# Fitting a minibinder to a VapC toxin, one side chain at a time

The target is a VapC family toxin from a type II toxin-antitoxin system of Candidatus Methanoperedenaceae, possibly a single domain of it: MTESKKPGSKIILDTCVLLEYFLNSKKADEVEKLLNKIVSGELEGHISSSTITEITTIFIRENAENKIPEVLDFLKNSFLIIDTTPEIAFLAGTIKAKYQTREKGLSHVDAVICASAILFDCTIVTYDSEFDRVSEVIIKRPQNIK

The starting design is a 77-residue minibinder: NFRRERTFQAYTAIMETAKEVEDSDDDIEDIVDDFYDDNSELLEEIKEENGDDGDEAVEEVLNLLRERIRYMRRARR

Predicted complex (target, then binder):
């Protein structure tokens, strides 16, 4: 599948954004508008393979394991999934070392998302303010994607 | 808890249909008619869940499919 390369059209979603949708929080309608833009082709959506790990963990812990096949079908069909290659892993480690302090952590998954965003030229879409410290990446909130 | 199941099932159906017809030049409205028939149970459930907005909710799904097919055809060129 090929896609138009307009600036800012490539995005990578943090896991928290998808969880607001699946768990039907107050933000779910906001995320649905974003997902519509991905499915229509207006945006090229990416997720890290680590996001699949996190979603799978949560669904099992919430006794929703029976829904995982359908969720995986949705993710595989709607997103370009970025694997954590050695190159991404190395860059993620560099980012984590640079921005993690004794008072503020940067999780392993967040660092992988940052590295993926840099290498694939994606804007990170997240509700999490921890990304705001990483100067190498562009961050937007779901509500600011137009 | 997972109340959004019908909506993401619709996304999956759209993306699967679009992939099946990605090399086709078939009329978009014929593809949409086939999609409607193939997914009638899902679309009826969406309609029922949305009450008075049911017809609009179903039409939004069909419009999203149209937009996806048009996007893919532009990207092919």
């Amino acid at each position: 599948m090929t896609e138009s390369k307009k600036p800012g059209s490539k995005i990578i979603l943090d896991t928290c954004v998808l969880l607001e949708y699946f768990l039907n929080s107050k933000k779910a309608d906001e995320v649905e508008k974003l997902l519509n833009k991905i499915v229509s082709g207006e945006l090229e959506g990416h997720i890290s393979s680590s996001t699949i790990t996190e979603i799978t963990t949560i669904f099992i812990r919430e006794n929703a394991e029976n829904k995982i096949p359908e969720v995986l079908d949705f993710l595989k069909n709607s997103f370009l999934i970025i694997d954590t290659t050695p190159e991404i892993a190395f860059l993620a480690g560099t980012i984590k070392a640079k921005y993690q302090t004794r008072e503020k952590g940067l999780s392993h998954v967040d660092a992988v998302i940052c590295a993926s965003a840099i290498l694939f030229d994606c804007t990170i879409v997240t509700y999490d303010s921890e990304f705001d410290r990483v100067s190498e990446v562009i961050i937007k909130r779901p509500q600011n994607i137009k | 808890n997972f109340r959004r199941e019908r909506t993401f099932q619709a996304y999956t159906a759209i993306m699967e249909t679009a992939k099946e017809v990605e090399d086709s030049d078939d009329d978009i409205e014929d593809i949409v008619d086939d999609f409607y028939d193939d997914n009638s149970e899902l679309l009826e459930e969406i309609k029922e869940e949305n009450g008075d907005d049911g017809d609009e909710a179903v039409e939004e799904v069909l419009n999203l499919l149209r937009e996806r097919i048009r996007y893919m055809r532009r990207a092919r060129r």

The site is mostly helical. Target residues Tyr21, Phe22, Leu35, Val39 and Phe74 offer a hydrophobic surface, bordered by polar groups including Glu32, Asn36, Glu70 and Asp73. The binder meets it with its opening loop and helices 1 and 3.

All structures and binding effects here are computed, not measured. Each mutant is compared with the template, meaning the best design so far.

## The end of helix 3

The first mutant has phenylalanine in place of the binder's Arg76, which only grazes target Thr2. The change is predicted to leave the binder no more or less sticky. The ring rests on target Met1, a contact apparently too peripheral to matter.

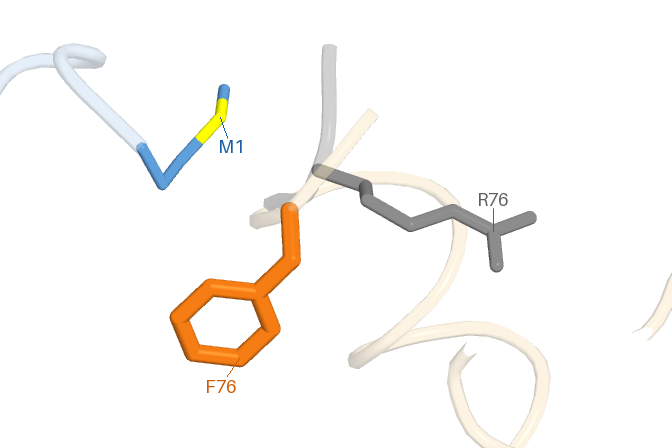
Phenylalanine in place of Arg76 near target Met1, with the old side chain gray, the new one orange and target residues blue. These views use one predicted model apiece and draw its polar contacts as dashes; the discussion ignores those that don't recur across predictions.

Binder Met72 has no lasting contact with the target. With valine in its place, the predicted strength of binding persists. Valine finds no steady partner either, which probably explains the tie.

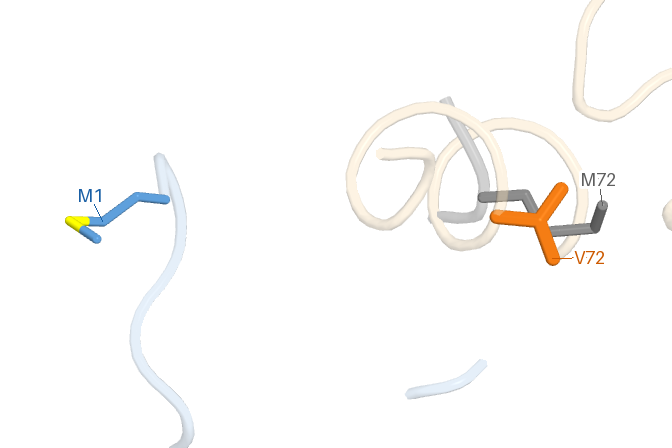
Valine in place of Met72, shown with target Met1.

## Around target Val39 and the opening loop

Next comes glutamine in place of the binder's Met15, which lies against target Val39 and Asn77. This is a predicted setback. Glutamine still touches Asn77 and hydrogen bonds to the Val39 backbone, while binder Arg4 and Tyr11 lose hydrogen bonds. A polar amide is likely a poor substitute for methionine's greasy cover over Val39.

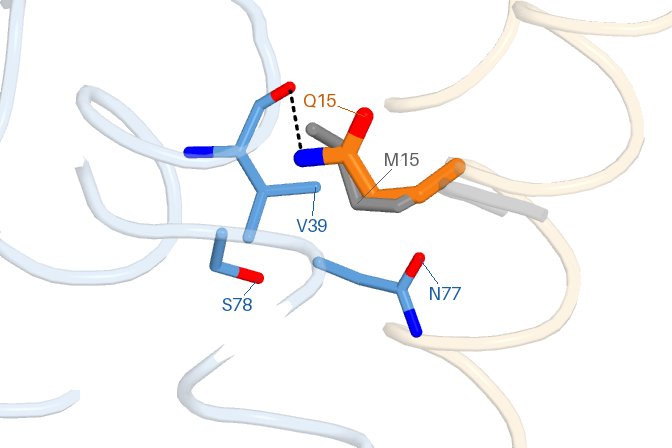
Glutamine in place of Met15, with target Val39, Asn77 and Ser78.

Glycine goes in place of the binder's Ile14, another side chain resting on target Val39. The computed outcome is a steep decline, and the mutant has no reliable docked position. Glycine removes the hydrophobic contact and may also loosen helix 1.

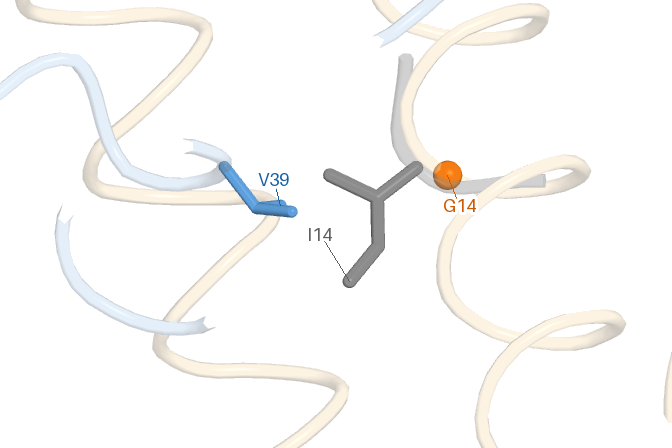
Glycine in place of Ile14, beside target Val39.

The binder's Arg68 hydrogen bonds to the backbone of target Val39. With glutamine in its place, the expected result is a large loss of engagement. Glutamine bonds to the backbone of target Gly41 instead, and binder Thr12 gains a bond to the backbone of target Phe74. Arginine's long, charged side chain may be needed to reach the carbonyls at the end of the target helix.

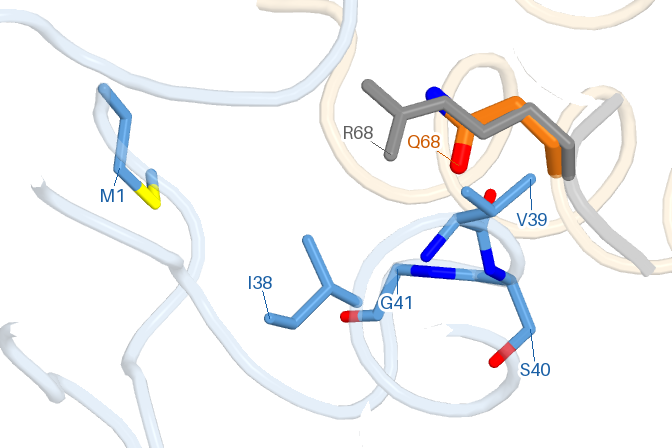
Glutamine in place of Arg68, with target Met1 and Ile38 through Gly41.

In the opening loop, binder Asn1 brushes target Phe22, Leu23 and Asn24. With glutamine in its place, the mutant is predicted to bind about as strongly as the template. The longer amide skims the same residues, so little seems to change.

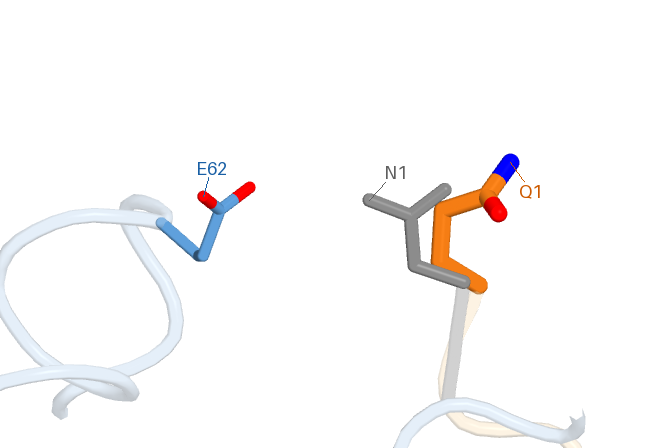
Glutamine in place of Asn1, shown with target Glu62.

Another mutant has leucine in place of Arg68, the binder's link to the target's Val39 backbone. This makes the binder far less sticky in the prediction, and no trustworthy pose emerges. Leucine's side chain cannot donate a hydrogen bond. Together with glutamine, it suggests that this position needs both reach and polarity.

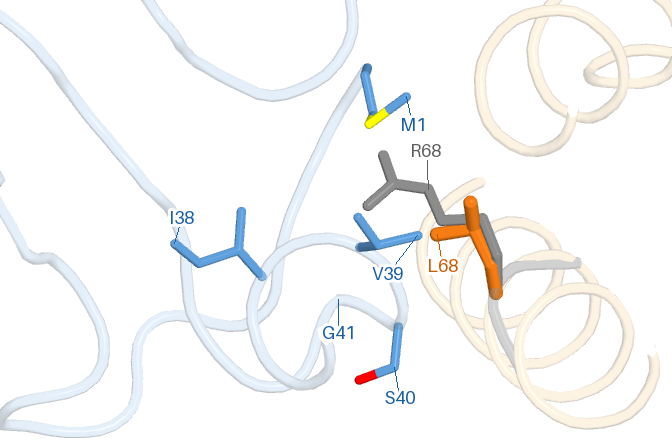
Leucine in place of Arg68, overlaid on the template's pose, with target Met1 and Ile38 through Gly41.

With tyrosine in place of Ile14, the binder presents a ring where a branched side chain meets target Val39. Predicted binding strength shrinks sharply, again without a dependable pose. Glycine may be too small and tyrosine too bulky for a space that isoleucine fits.

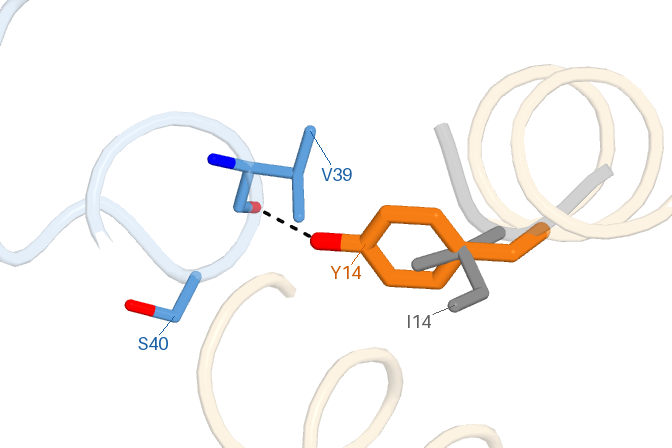
Tyrosine in place of Ile14, with target Val39 and Ser40.

## Helix 1 and the edges of the site

Alanine goes in place of the binder's Tyr11, which contacts target Leu35, Val39 and Phe74 and hydrogen bonds to Asn36 and the Glu32 backbone. This is a setback for modelled binding. Alanine keeps only Phe74, and binder Arg3 takes over some of Arg4's contacts. A methyl group presumably cannot fill the space the ring leaves.

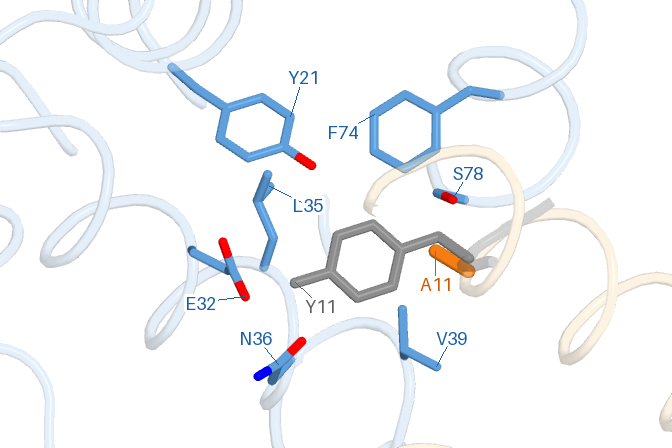
Alanine in place of Tyr11, among target Tyr21, Glu32, Leu35, Asn36, Val39, Phe74 and Ser78.

The next change is isoleucine in place of the binder's Glu16, which sits near the equally negative Asp73 of the target. The predicted outcome is an improvement. Isoleucine leans on target Asn77, while binder Thr12 now reaches Asp73 and Met15 reaches Ser78. Removing the repulsion probably lets helix 1 settle closer, though the new packing may help too. This mutant becomes the template.

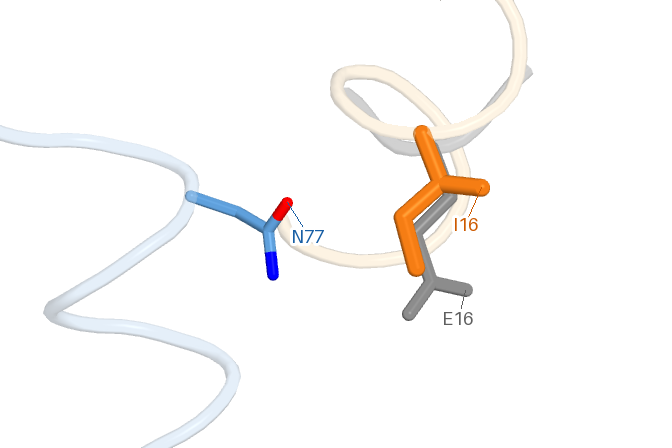
Isoleucine in place of Glu16, beside target Asn77.

Binder Arg74 forms a salt bridge with target Glu3. Alanine in its place brings no real change in computed engagement. The bridge disappears with nothing to replace it, suggesting that this outlying charge pair contributes little.

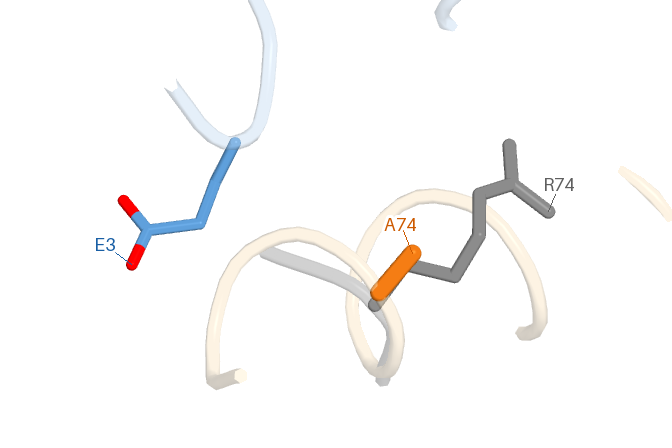
Alanine in place of Arg74, with target Glu3.

Binder Phe8 nestles among target Tyr21, Phe22, Glu70, Val71 and Phe74, and its backbone hydrogen bonds to Tyr21. With leucine in its place, the mutant is predicted to bind more strongly than the template. Leucine keeps the aromatic neighbors but gives up Glu70, Val71 and the hydrogen bond, and binder Tyr11 loses its bond to Glu32. The contacts do not explain the gain, though leucine may fit between the rings more easily. The template now carries both Leu8 and Ile16.

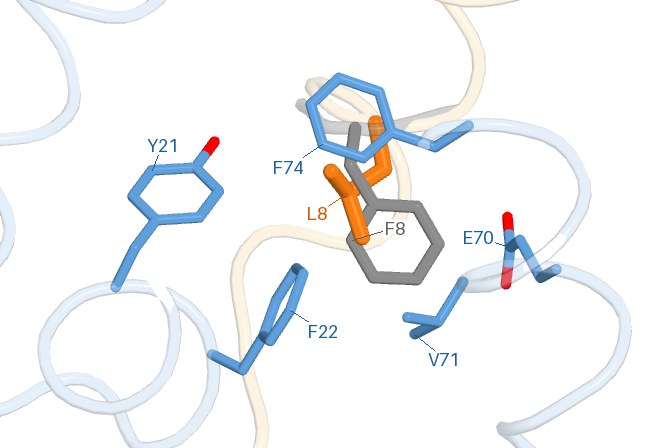
Leucine in place of Phe8, with target Tyr21, Phe22, Glu70, Val71 and Phe74.

On this template, glutamine goes in place of Tyr11, which touches target Leu35, Val39 and Phe74 and bonds to Asn36. The binder becomes far less sticky in the model. Glutamine hydrogen bonds to target Tyr21 and Asn36 but loses Leu35, and binder Leu8 shifts from Tyr21 toward Glu70 and Val71. As with alanine, the missing ring is the likely problem, and hydrogen bonds do not make up for it.

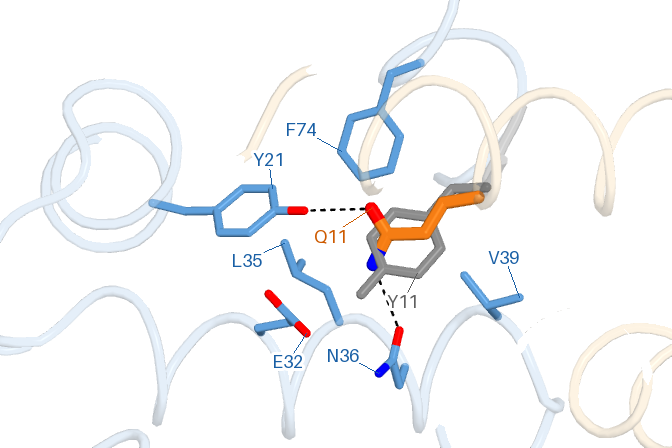
Glutamine in place of Tyr11, with target Tyr21, Glu32, Leu35, Asn36, Val39 and Phe74.

## The flanks, near target Glu32 and Ser40

Binder Leu64 rests on target Asn36. With isoleucine in its place, predicted binding strength holds steady. Isoleucine also reaches target Val39 and Ser40, and binder Tyr11 and Arg68 gain hydrogen bonds, but Ile16 lets go of target Asn77. These shifts may cancel out.

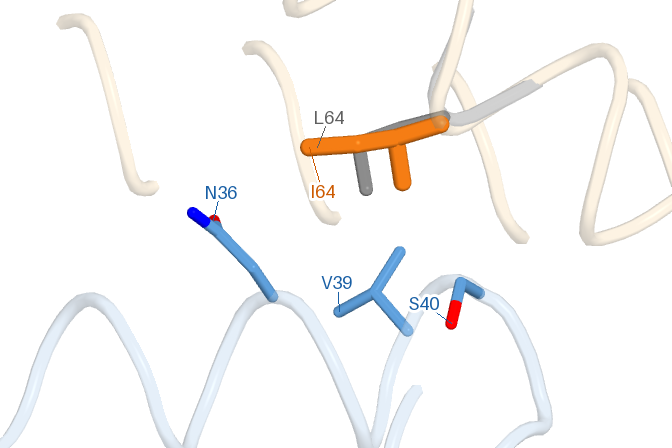
Isoleucine in place of Leu64, with target Asn36, Val39 and Ser40.

Valine goes in place of the binder's Thr7, now only lightly touching target Tyr21 and Glu32. The change is neutral for computed binding. The similarly shaped valine makes the same faint contacts, so threonine's hydroxyl appears dispensable.

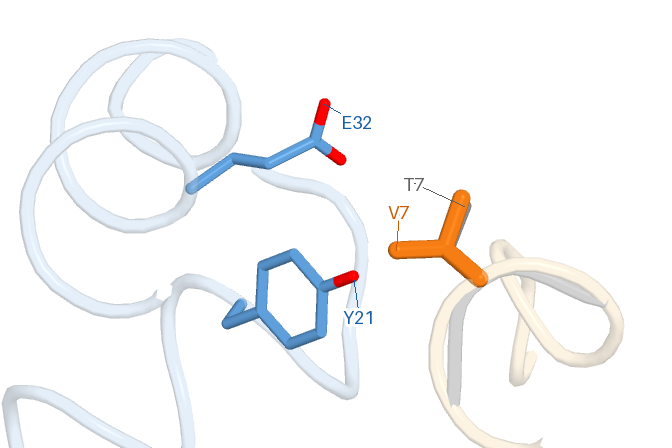
Valine in place of Thr7, with target Tyr21 and Glu32.

Serine goes in place of the binder's Glu67, which lies against target Ser40. The predicted outcome is no change. Serine keeps that contact, which seems to need neither length nor charge.

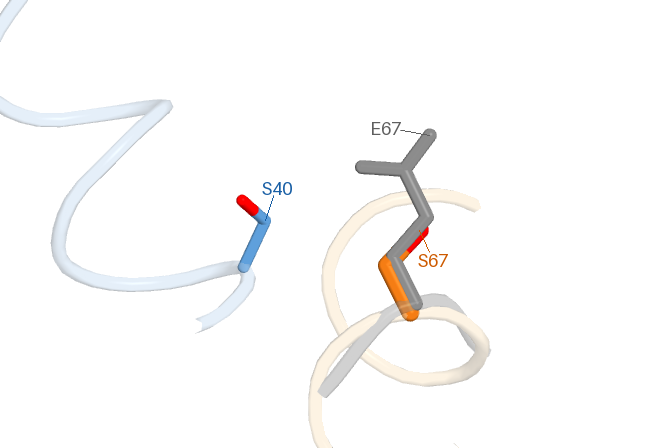
Serine in place of Glu67, beside target Ser40.

## What the site favors

The best design has leucine in place of Phe8 and isoleucine in place of Glu16, and is predicted to bind far better than the start, with a confidently modelled interface: NFRRERTLQAYTAIMITAKEVEDSDDDIEDIVDDFYDDNSELLEEIKEENGDDGDEAVEEVLNLLRERIRYMRRARR

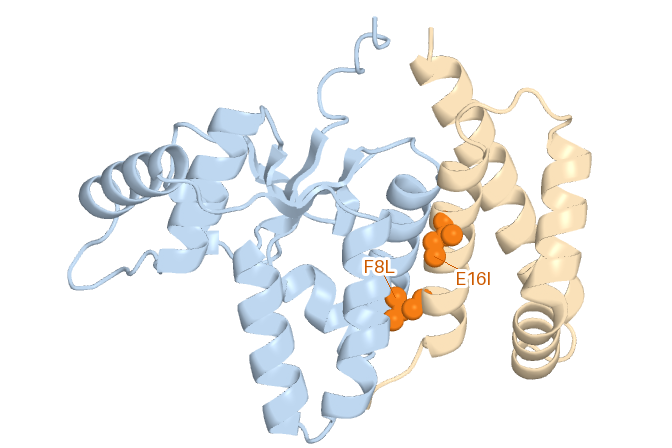
The final complex, with the target pale blue, the binder pale orange and the changed side chains as orange spheres.

The predictions favor a closely fitted hydrophobic face on the binder's helix 1: leucine at 8 among the target's aromatic rings, tyrosine at 11 over Leu35, Val39 and Phe74, and isoleucine at 14 and methionine at 15 against Val39. At 16 they prefer an uncharged, nonpolar side chain to an acid near target Asp73. On helix 3, they favor arginine at 68, bonding to the backbone of target Ile38 and Val39. Binder Phe2 and Arg4 add packing and salt bridges, respectively, but their importance is untested.

Binder positions 1, 7, 64, 67, 72, 74 and 76 tolerate the changes tried. The predictions argue against removing the ring at 11, greatly shrinking or enlarging 14, putting a polar amide at 15, or giving up the arginine at 68.